An arginine on a helix of the target, a SciE type virulence protein from Acetobacter, does double duty at this site: the starting design pairs a glutamate with its charge and also packs against it. That design is a 68-residue minibinder, and every substitution below is made in it. All structures and outcomes here express how a prediction model sees the interface, and none comes from a laboratory measurement.

Target sequence: MTADSAAAVSEAFRKGEPERAAELAAAAVRAAPTDSRVRFTFFEMLLFSAQLERADRVLDTLQAMDTQAAVYVAECRQLLRAEIIRQQYWSSCREPEFVGEASKSQLLCLRAHAELRSGDETLAAKTAGEAEGFRDTVSGKAGAEVFADFRDADDLCDGSLEILTTTGRYFQIPFSRIERAEFHEAKCYRDLYWRRCELSVQGGPDGVVYVPVLYGCTAELTVDSPERGKLLTGQLTEWTEGPLVRGIGQKLFLAGEEGLPVLDVGTLMFGA

Starting binder sequence: MSEENMTEEEKKYKEMFEIAIEALKSDKWENEFSEEDKELVTEILLYEIDVDDFYDDFKEIKKKVEKE

Modelled complex:
Amino acid sequence: MTADSAAAVSEAFRKGEPERAAELAAAAVRAAPTDSRVRFTFFEMLLFSAQLERADRVLDTLQAMDTQAAVYVAECRQLLRAEIIRQQYWSSCREPEFVGEASKSQLLCLRAHAELRSGDETLAAKTAGEAEGFRDTVSGKAGAEVFADFRDADDLCDGSLEILTTTGRYFQIPFSRIERAEFHEAKCYRDLYWRRCELSVQGGPDGVVYVPVLYGCTAELTVDSPERGKLLTGQLTEWTEGPLVRGIGQKLFLAGEEGLPVLDVGTLMFGA
Amino acid sequence: MSEENMTEEEKKYKEMFEIAIEALKSDKWENEFSEEDKELVTEILLYEIDVDDFYDDFKEIKKKVEKE
């Protein structure tokens, strides 16, 4: 990719114009169709422009054309598989996986989500309130800052961290089961879509997982929004109106009373 | 068994994709394909063109890939 082409894609992305960034990345592929690195940037812009099916097909091309990229492509494919399952949970109630049995709070969140998808927001809000009542408070530190409780600001995943594995699986893990979460600095556009995180879980495996940056219904809820581009690139967070609060755009955690956007997280230590 | 359940459209797509990859990886890519052929290969691998509109064009590209 030329310096001018890379700068143009970066500028469009920074402006919250992911569809334009994808068009510019496609133009860069046309100028260098055998260059795998250029095609990887196109793949990444397709993620941000909510073109997941097309992104998956671009991975087919990368796998077929570049044997030296095989490990990285396989990883991307597994993360995309997990993301598609996650999208299906949020759009149509395909169940996530849990570490062991789902907690009572997690099961109530699943029910609240199903009630919302069936059109009964009032009942969903009541069920989500019950889920919050069963959610364990979790103290800890975000860097040097101590908090007495930690949750996602979204009412349907308030007590759980969403994670994607490099084995193509989507989990919801209660914050009360997490010992440590170390988020790594972004090194590419993909890392701004799925944050790389070294996670230690009580009674589960320790390892590298990926935390989705966007709330799962962002693309669906923003089809006609004038802020769609900023929401899809994680540069903005918005909230649904009504008794049930759902996030749109970049995930926001609540560390005590302080908001902590997922892109700003460093190291989280839970428990005493 | 998956091939037995593929639609005719899916079979055409798979064939076009395979032809495009063969062309892109061919020693002939730089010097022996017309600009029109290169454009078609590039566009299907960007997923910008329709299977039904260009299937016959890819059959012609296949013949070129296979020639000495």
């Amino acid at each position: 990719m030329t310096a001018d082409s890379a700068a143009a894609v970066s500028e469009a992305f920074r402006k919250g114009e992911p569809e334009r960034a994808a068009e510019l990345a496609a133009a860069a592929v046309r100028a260098a169709p055998t260059d795998s690195r250029v095609r990887f940037t196109f793949f990444e812009m397709l993620l941000f422009s909510a073109q997941l099916e097309r992104a998956d097909r671009v991975l087919d091309t990368l796998q077929a054309m570049d044997t030296q990229a095989a490990v990285y492509v396989a990883e991307c494919r597994q993360l995309l598989r997990a993301e598609i399952i996650r999208q299906q949970y949020w759009s149509s109630c395909r169940e996530p996986e849990f570490v062991g049995e789902a907690s009572k709070s997690q099961l109530l969140c699943l029910r609240a989500h199903a009630e919302l998808r069936s059109g009964d927001e009032t009942l969903a809000a009541k069920t989500a309130g019950e889920a919050e009542g069963f959610r364990d408070t979790v103290s800890g530190k975000a860097g040097a800052e101590v908090f007495a409780d930690f949750r996602d600001a979204d009412d349907l995943c308030d007590g759980s961290l969403e994670i994607l594995t490099t084995t193509g699986r989507y989990f919801q893990i209660p914050f009360s089961r997490i010992e440590r979460a170390e988020f790594h600095e972004a090194k590419c556009y993909r890392d701004l879509y799925w944050r790389r995180c070294e996670l230690s879980v009580q009674g589960g495996p320790d390892g590298v997982v990926y935390v989705p940056v966007l709330y799962g219904c962002t693309a669906e809820l923003t089809v006609d929004s004038p802020e769609r581009g900023k929401l899809l690139t994680g540069q903005l967070t918005e909230w649904t109106e009504g008794p049930l609060v759902r996030g749109i755009g970049q995930k926001l955690f609540l560390a005590g009373e302080e908001g902590l956007p997922v892109l700003d997280v460093g190291t989280l230590m839970f428990g005493a | 068994m998956s091939e037995e359940n593929m639609t005719e459209e899916e079979k055409k797509y798979k064939e076009m994709f395979e032809i495009a990859i063969e062309a892109l990886k061919s020693d002939k890519w730089e010097n022996e394909f017309s600009e029109e052929d290169k454009e078609l290969v590039t566009e299907i691998l960007l997923y910008e063109i329709d299977v039904d509109d260009f299937y016959d064009d890819f059959k012609e590209i296949k013949k070129k890939v296979e020639k000495e």

## Mutant 1: position 43

Q: Binder Glu43, in the second helix, forms a salt bridge with that arginine, target Arg30. Does glutamate 43 to aspartate bring about stronger predicted binding than the starting design's?

A: No, predicted binding weakens, and the start remains the working design. Aspartate keeps the salt bridge, but its shorter side chain may reach Arg30 with poorer geometry.

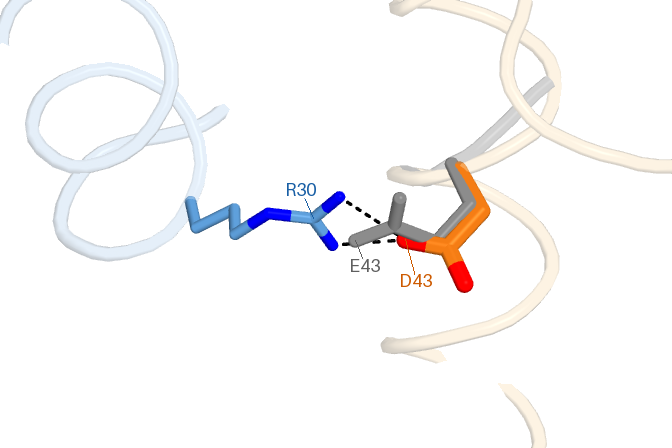
Glutamate 43 to aspartate beside target Arg30, with the old side chain gray, the new one orange and target residues blue. Each close-up shows one of several predicted models, with close polar atoms joined by dashes; the text counts only contacts that most of the models share.

## Mutant 2: position 46

Q: Binder Leu46 nestles among target Ala26, Val29, Arg30 and Phe42, while its backbone hydrogen-bonds to target Arg54. How does leucine 46 to lysine look for binding?

A: Very poor; modelled binding deteriorates sharply, and no reliable placement emerges. A charged amine is probably costly to bury in this largely nonpolar pocket.

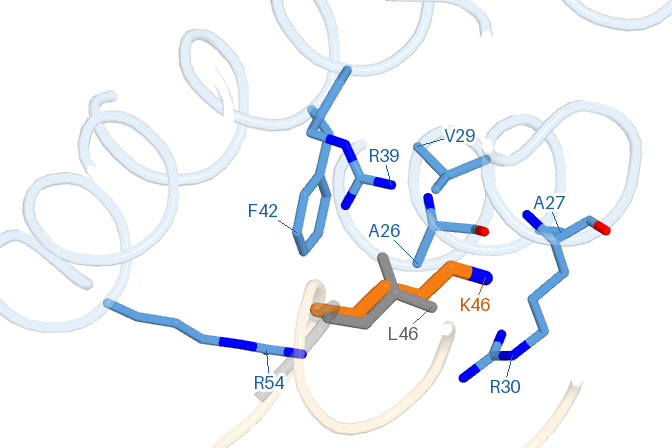
Leucine 46 to lysine, overlaid on the earlier pose, among target Ala26, Val29, Arg30 and Phe42.

## Mutant 3: position 29

Q: Binder Trp29, in a loop, rests against target Thr34. Would you keep or drop the tryptophan 29 to arginine mutant?

A: Drop it; predicted binding suffers greatly. The binder's position becomes uncertain, perhaps because a flexible, charged chain cannot stand in for the broad, rigid ring.

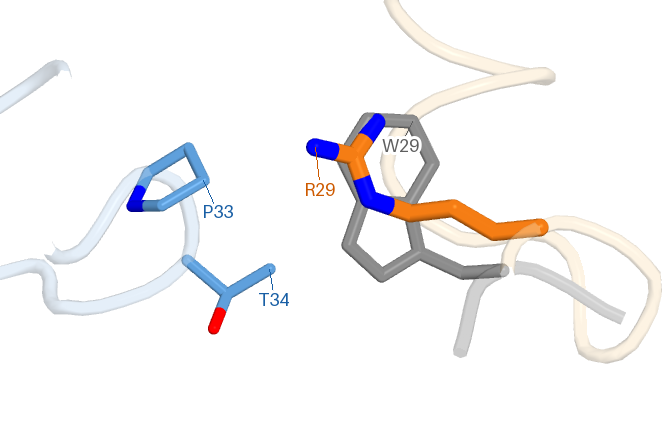
Tryptophan 29 to arginine near target Pro33 and Thr34.

## Mutant 4: position 18

Q: Binder Glu18, in the first helix, makes no lasting contact with the target. Would glutamate 18 to aspartate be a gain or a loss for binding?

A: A predicted gain, and Asp18 enters the working design. It has no regular partner on the target either, so the contacts do not explain the improvement.

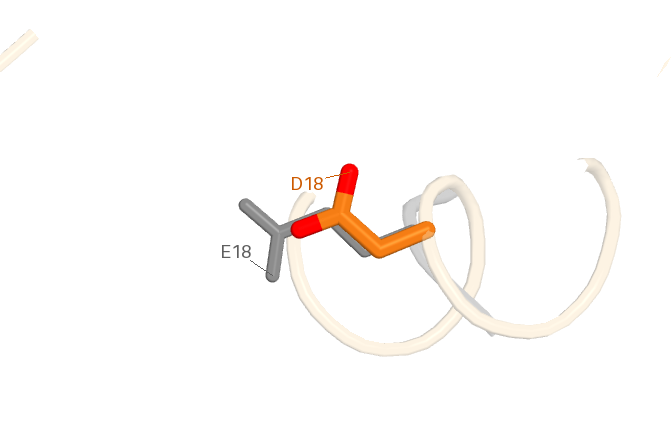
Glutamate 18 to aspartate, with no target residue near enough to draw.

## Mutant 5: position 43 again

Q: With Asp18 in place, binder Glu43 still pairs with target Arg30. Does glutamate 43 to aspartate strengthen predicted binding in this background?

A: No, predicted binding weakens again, although the salt bridge persists. The repeat suggests that reach matters here as well as charge, and Glu43 stays.

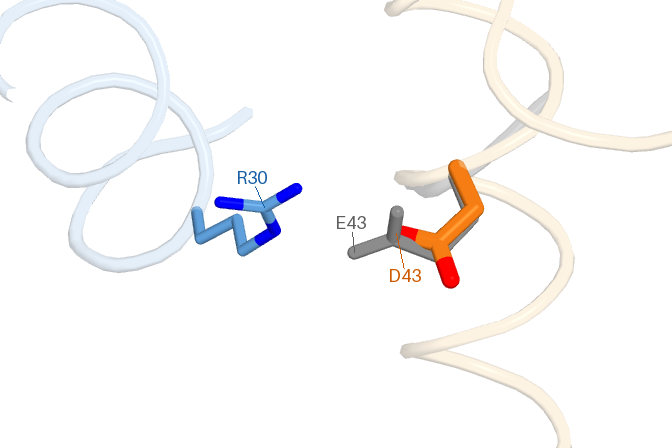
Glutamate 43 to aspartate next to target Arg30.

## Mutant 6: positions 21, 24, 30 and 48

Q: Binder Ile21 touches target Ala64, and binder Leu24 meets target Pro33, Thr34 and Met65. In the binder's loops, Glu30 has no steady partner and Glu48 pairs with target Arg30 and Arg54. How do isoleucine 21 to glutamine, leucine 24 to phenylalanine, glutamate 30 to aspartate and glutamate 48 to lysine look together?

A: Very poor; computed binding falls steeply, leaving no trustworthy arrangement. Lysine may repel the arginines, and added polarity or bulk may spoil the packing, but these effects cannot be separated.

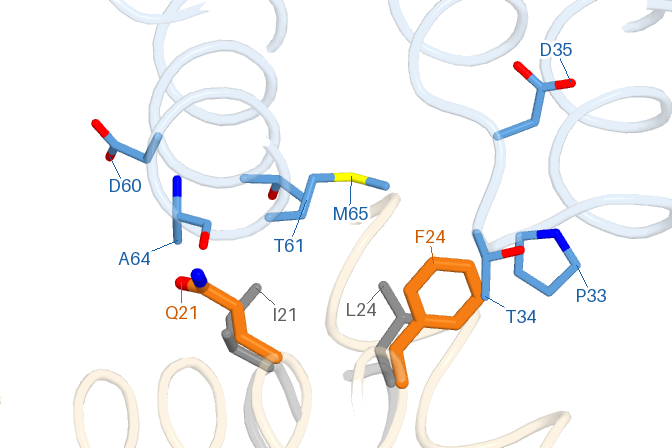
Leucine 24 to phenylalanine and isoleucine 21 to glutamine, overlaid on the earlier pose, near target Pro33, Thr34, Ala64 and Met65.

## Mutant 7: positions 36, 47, 65 and 68

Q: Binder Tyr47, in a loop, lies against target Arg57 and Val58 and hydrogen-bonds to target Thr61 and the Arg57 backbone. Binder Glu36, Val65 and Glu68 make no consistent target contact. Would you keep or drop a mutant combining glutamate 36 to arginine, tyrosine 47 to glutamate, valine 65 to leucine and glutamate 68 to aspartate?

A: Keep it; predicted binding improves, and all four substitutions join the working design. Glu47 forms salt bridges with target Arg54 and Arg57 and still leans on the latter. Binder Thr42 and Glu43 gain packing against target Pro33 and Arg30, respectively, while binder Leu45 loses its backbone hydrogen bond to target Arg39. Charge pairing is a plausible cause, though no substitution is tested alone.

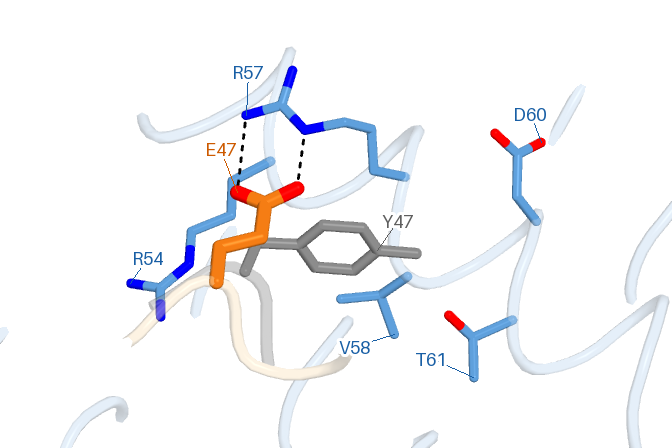
Tyrosine 47 to glutamate among target Arg54, Arg57, Val58 and Thr61.

## Mutant 8: position 47

Q: Binder Glu47 now bridges target Arg54 and Arg57. Would glutamate 47 to threonine be a gain or a loss for binding?

A: A large predicted loss. Threonine hydrogen-bonds to Arg54 and touches Arg57, but the salt bridges vanish. Binder Phe17 also loses target Ala64, and binder Thr42 loses target Pro33. A short, neutral side chain seems a poor replacement for an acid beside these arginines.

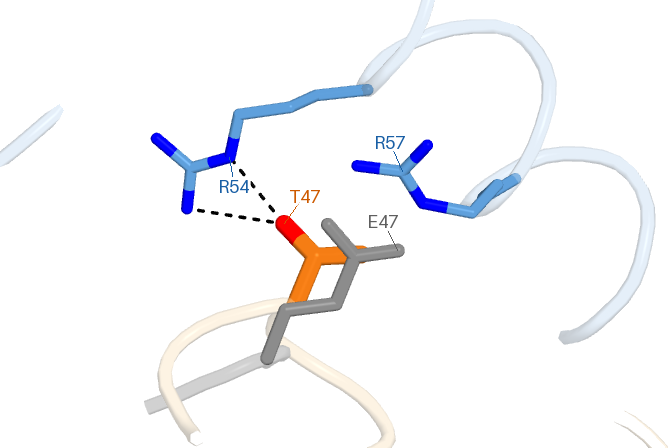
Glutamate 47 to threonine beside target Arg54 and Arg57.

## Mutant 9: positions 21, 42, 43 and 48

Q: Binder Ile21 contacts target Thr61 and Ala64, and binder Thr42 contacts target Arg30 and Pro33. Binder Glu43 and Glu48 pair with target Arg30 and Arg54, respectively. Do isoleucine 21 to valine, threonine 42 to isoleucine, glutamate 43 to alanine and glutamate 48 to tyrosine together strengthen binding?

A: No, predicted binding weakens greatly, and the model cannot settle on a complex. Removing acids that face arginines is a likely contributor, although altered packing could also matter.

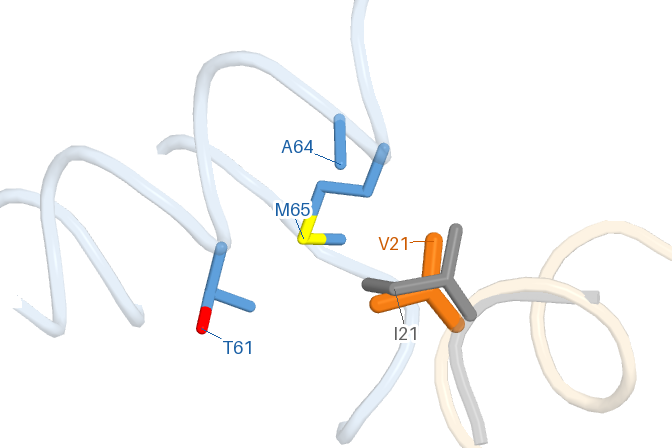
Isoleucine 21 to valine, overlaid on the earlier pose, near target Thr61, Ala64 and Met65.

## Mutant 10: positions 21, 29, 43 and 47

Q: Binder Ile21 sits against target Thr61 and Ala64, and binder Trp29 now covers target Pro33 and Thr34. Binder Glu43 and Glu47 engage the target's arginines. How do isoleucine 21 to serine, tryptophan 29 to leucine, glutamate 43 to aspartate and glutamate 47 to tryptophan look for binding?

A: Very poor; expected binding drops sharply, with no dependable structure to inspect. Asp43 is already unfavorable alone, and shrinking the nonpolar side chains while removing the charge at 47 probably adds to the damage.

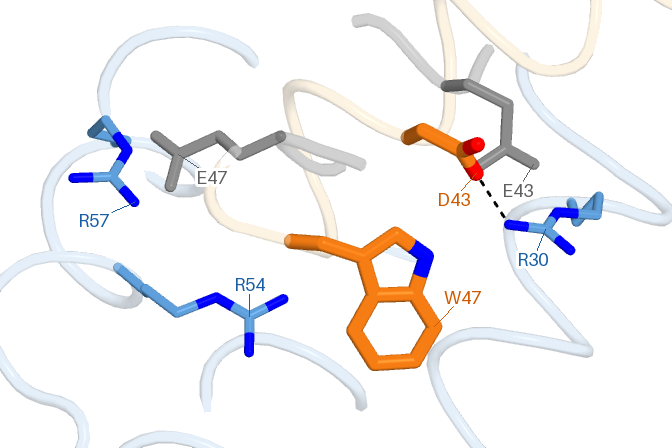
Glutamate 47 to tryptophan and glutamate 43 to aspartate near target Arg30, Arg54 and Arg57.

## Mutant 11: position 25

Q: Binder Lys25, in the first helix, hydrogen-bonds to the backbone of target Ala64. Would you keep or drop lysine 25 to tyrosine?

A: Drop it; modelled binding suffers badly, and the binder's placement is unclear. Lysine's flexible amine may suit a backbone carbonyl near the end of a target helix in a way that a stiff ring cannot.

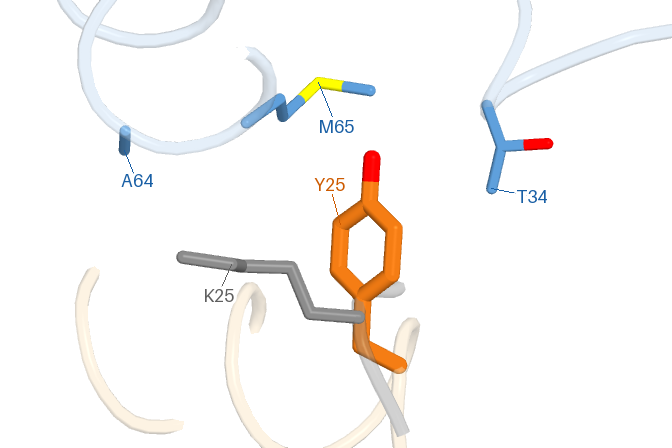
Lysine 25 to tyrosine near target Thr34, Ala64 and Met65.

## Mutant 12: position 29 again

Q: Binder Trp29 lies over target Pro33 and Thr34. Would tryptophan 29 to tyrosine be a gain or a loss for binding?

A: A large predicted loss, without a convincing bound arrangement. Being aromatic is apparently not enough; since arginine also fares badly, tryptophan's particular size and shape probably matter.

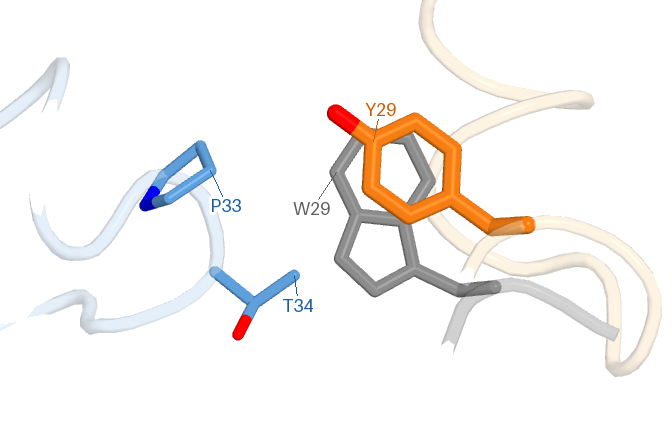
Tryptophan 29 to tyrosine beside target Pro33 and Thr34.

## Mutant 13: position 44

Q: Binder Ile44, in the second helix, has no persistent target contact. Does isoleucine 44 to phenylalanine bring about stronger binding than the working design's?

A: Yes, stronger binding is predicted, and Phe44 is carried forward. The ring gains no steady contact that would explain this. It might brace the helix that presents its neighbors to the target, but that is conjecture.

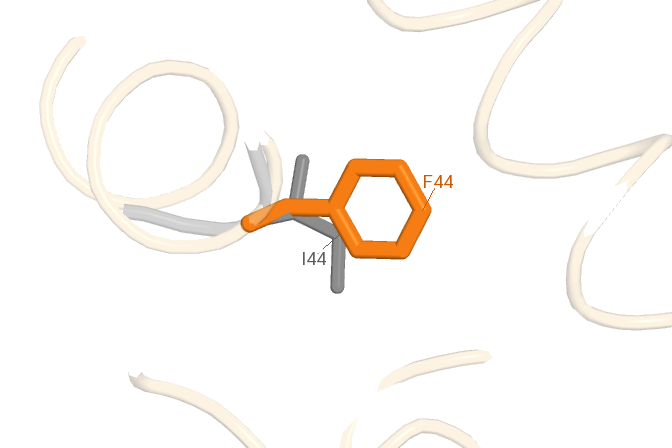
Isoleucine 44 to phenylalanine, with no target residue close enough to show.

## Mutant 14: position 46 again

Q: Binder Leu46 still fills the pocket of target Ala26, Val29, Arg30 and Phe42, its backbone hydrogen-bonded to target Arg54. How does leucine 46 to phenylalanine look for binding?

A: Poor; predicted binding deteriorates. The ring meets the same pocket residues, but target Arg54 loses that hydrogen bond and its salt bridge with binder Glu47. Binder Lys25 lets go of target Ala64 and binder Glu43 stops packing against target Arg30, though binder Ile21 gains target Met65. Phenylalanine seems better tolerated than lysine, yet bulky enough to shift the binder.

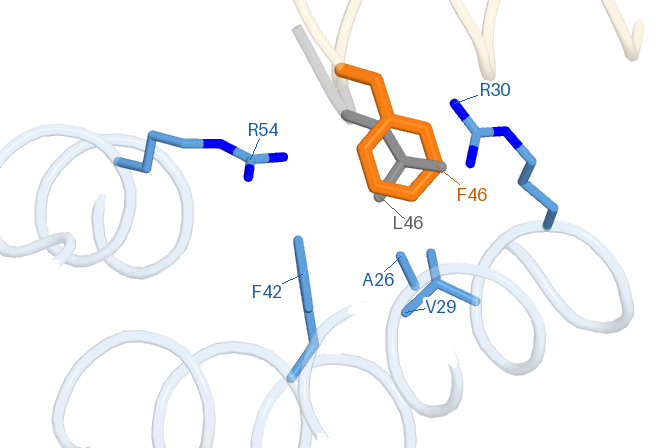
Leucine 46 to phenylalanine among target Ala26, Val29, Arg30, Phe42 and Arg54.

## Mutant 15: positions 17, 29, 30 and 43

Q: Binder Phe17 spans target Asp60, Thr61 and Ala64. Binder Trp29 covers target Pro33 and Thr34, binder Glu30 just grazes that threonine, and binder Glu43 pairs with target Arg30. Would you keep or drop the combination of phenylalanine 17 to leucine, tryptophan 29 to phenylalanine, glutamate 30 to valine and glutamate 43 to aspartate?

A: Drop it; computed binding suffers greatly. Leu17 reaches only target Thr61, binder Phe29 and Val30 make no steady contact, and Asp43 keeps just its salt bridge. Other contacts rearrange, and binder Lys25 loses its hydrogen bond. Smaller side chains probably cover the surface less well, though no single substitution can take the blame.

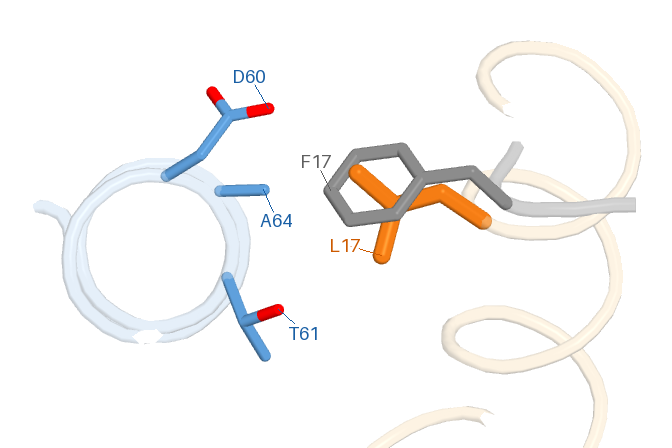
Phenylalanine 17 to leucine near target Asp60, Thr61 and Ala64.

## Mutant 16: position 40

Q: Binder Leu40, in the second helix, has no regular partner on the target. Would leucine 40 to isoleucine be a gain or a loss for binding?

A: Neither one; predicted binding is about the same, and Leu40 stays. Isoleucine also makes no lasting contact, so this conservative swap probably leaves the interface undisturbed.

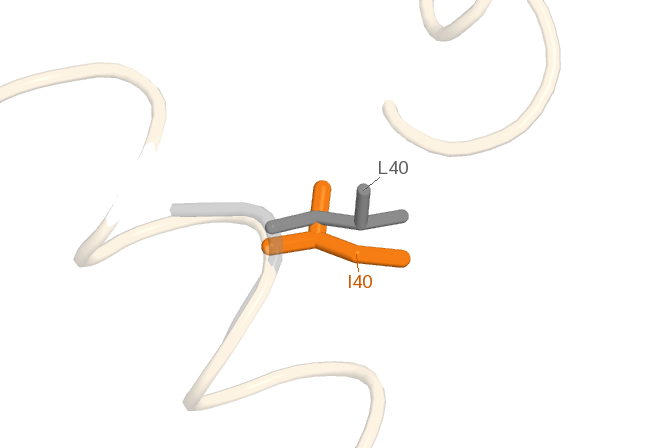
Leucine 40 to isoleucine, with no target residue within drawing range.

## What the predictions favor

The best design is mutant 13, whose predicted binding is far better than the start's. It carries glutamate 18 to aspartate, glutamate 36 to arginine, isoleucine 44 to phenylalanine, tyrosine 47 to glutamate, valine 65 to leucine and glutamate 68 to aspartate.

Final binder sequence: MSEENMTEEEKKYKEMFDIAIEALKSDKWENEFSERDKELVTEFLLEEIDVDDFYDDFKEIKKKLEKD

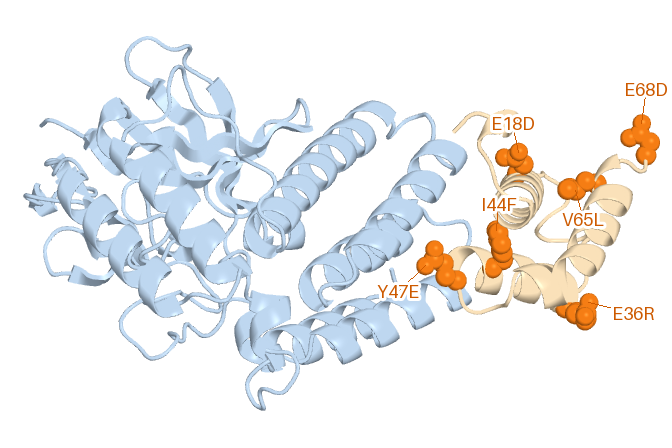
The final complex, with the target pale blue, the binder pale orange and side chains that differ from the start as orange spheres.

The predictions favor acids facing the target's arginines: binder Glu43 at Arg30, Glu47 at Arg54 and Arg57, and Glu48 at Arg54. Beside them, binder position 46 is best served by a leucine-sized nonpolar side chain in the pocket around target Val29 and Phe42.

Elsewhere they favor binder Trp29 over target Pro33 and Thr34, and binder Lys25 reaching the backbone of target Ala64. Binder Phe17, Ile21 and Leu24 supply nonpolar cover around target Thr61, Ala64 and Met65, although these, like Glu48, are changed only in combinations. Binder positions without steady contact, such as 18 and 44, are also worth exploring.

The modelled results argue against shortening the acid at binder position 43, neutralizing it at 47, putting positive charge or extra bulk at 46, placing tyrosine at 25, or giving up the tryptophan at 29, even for another aromatic ring.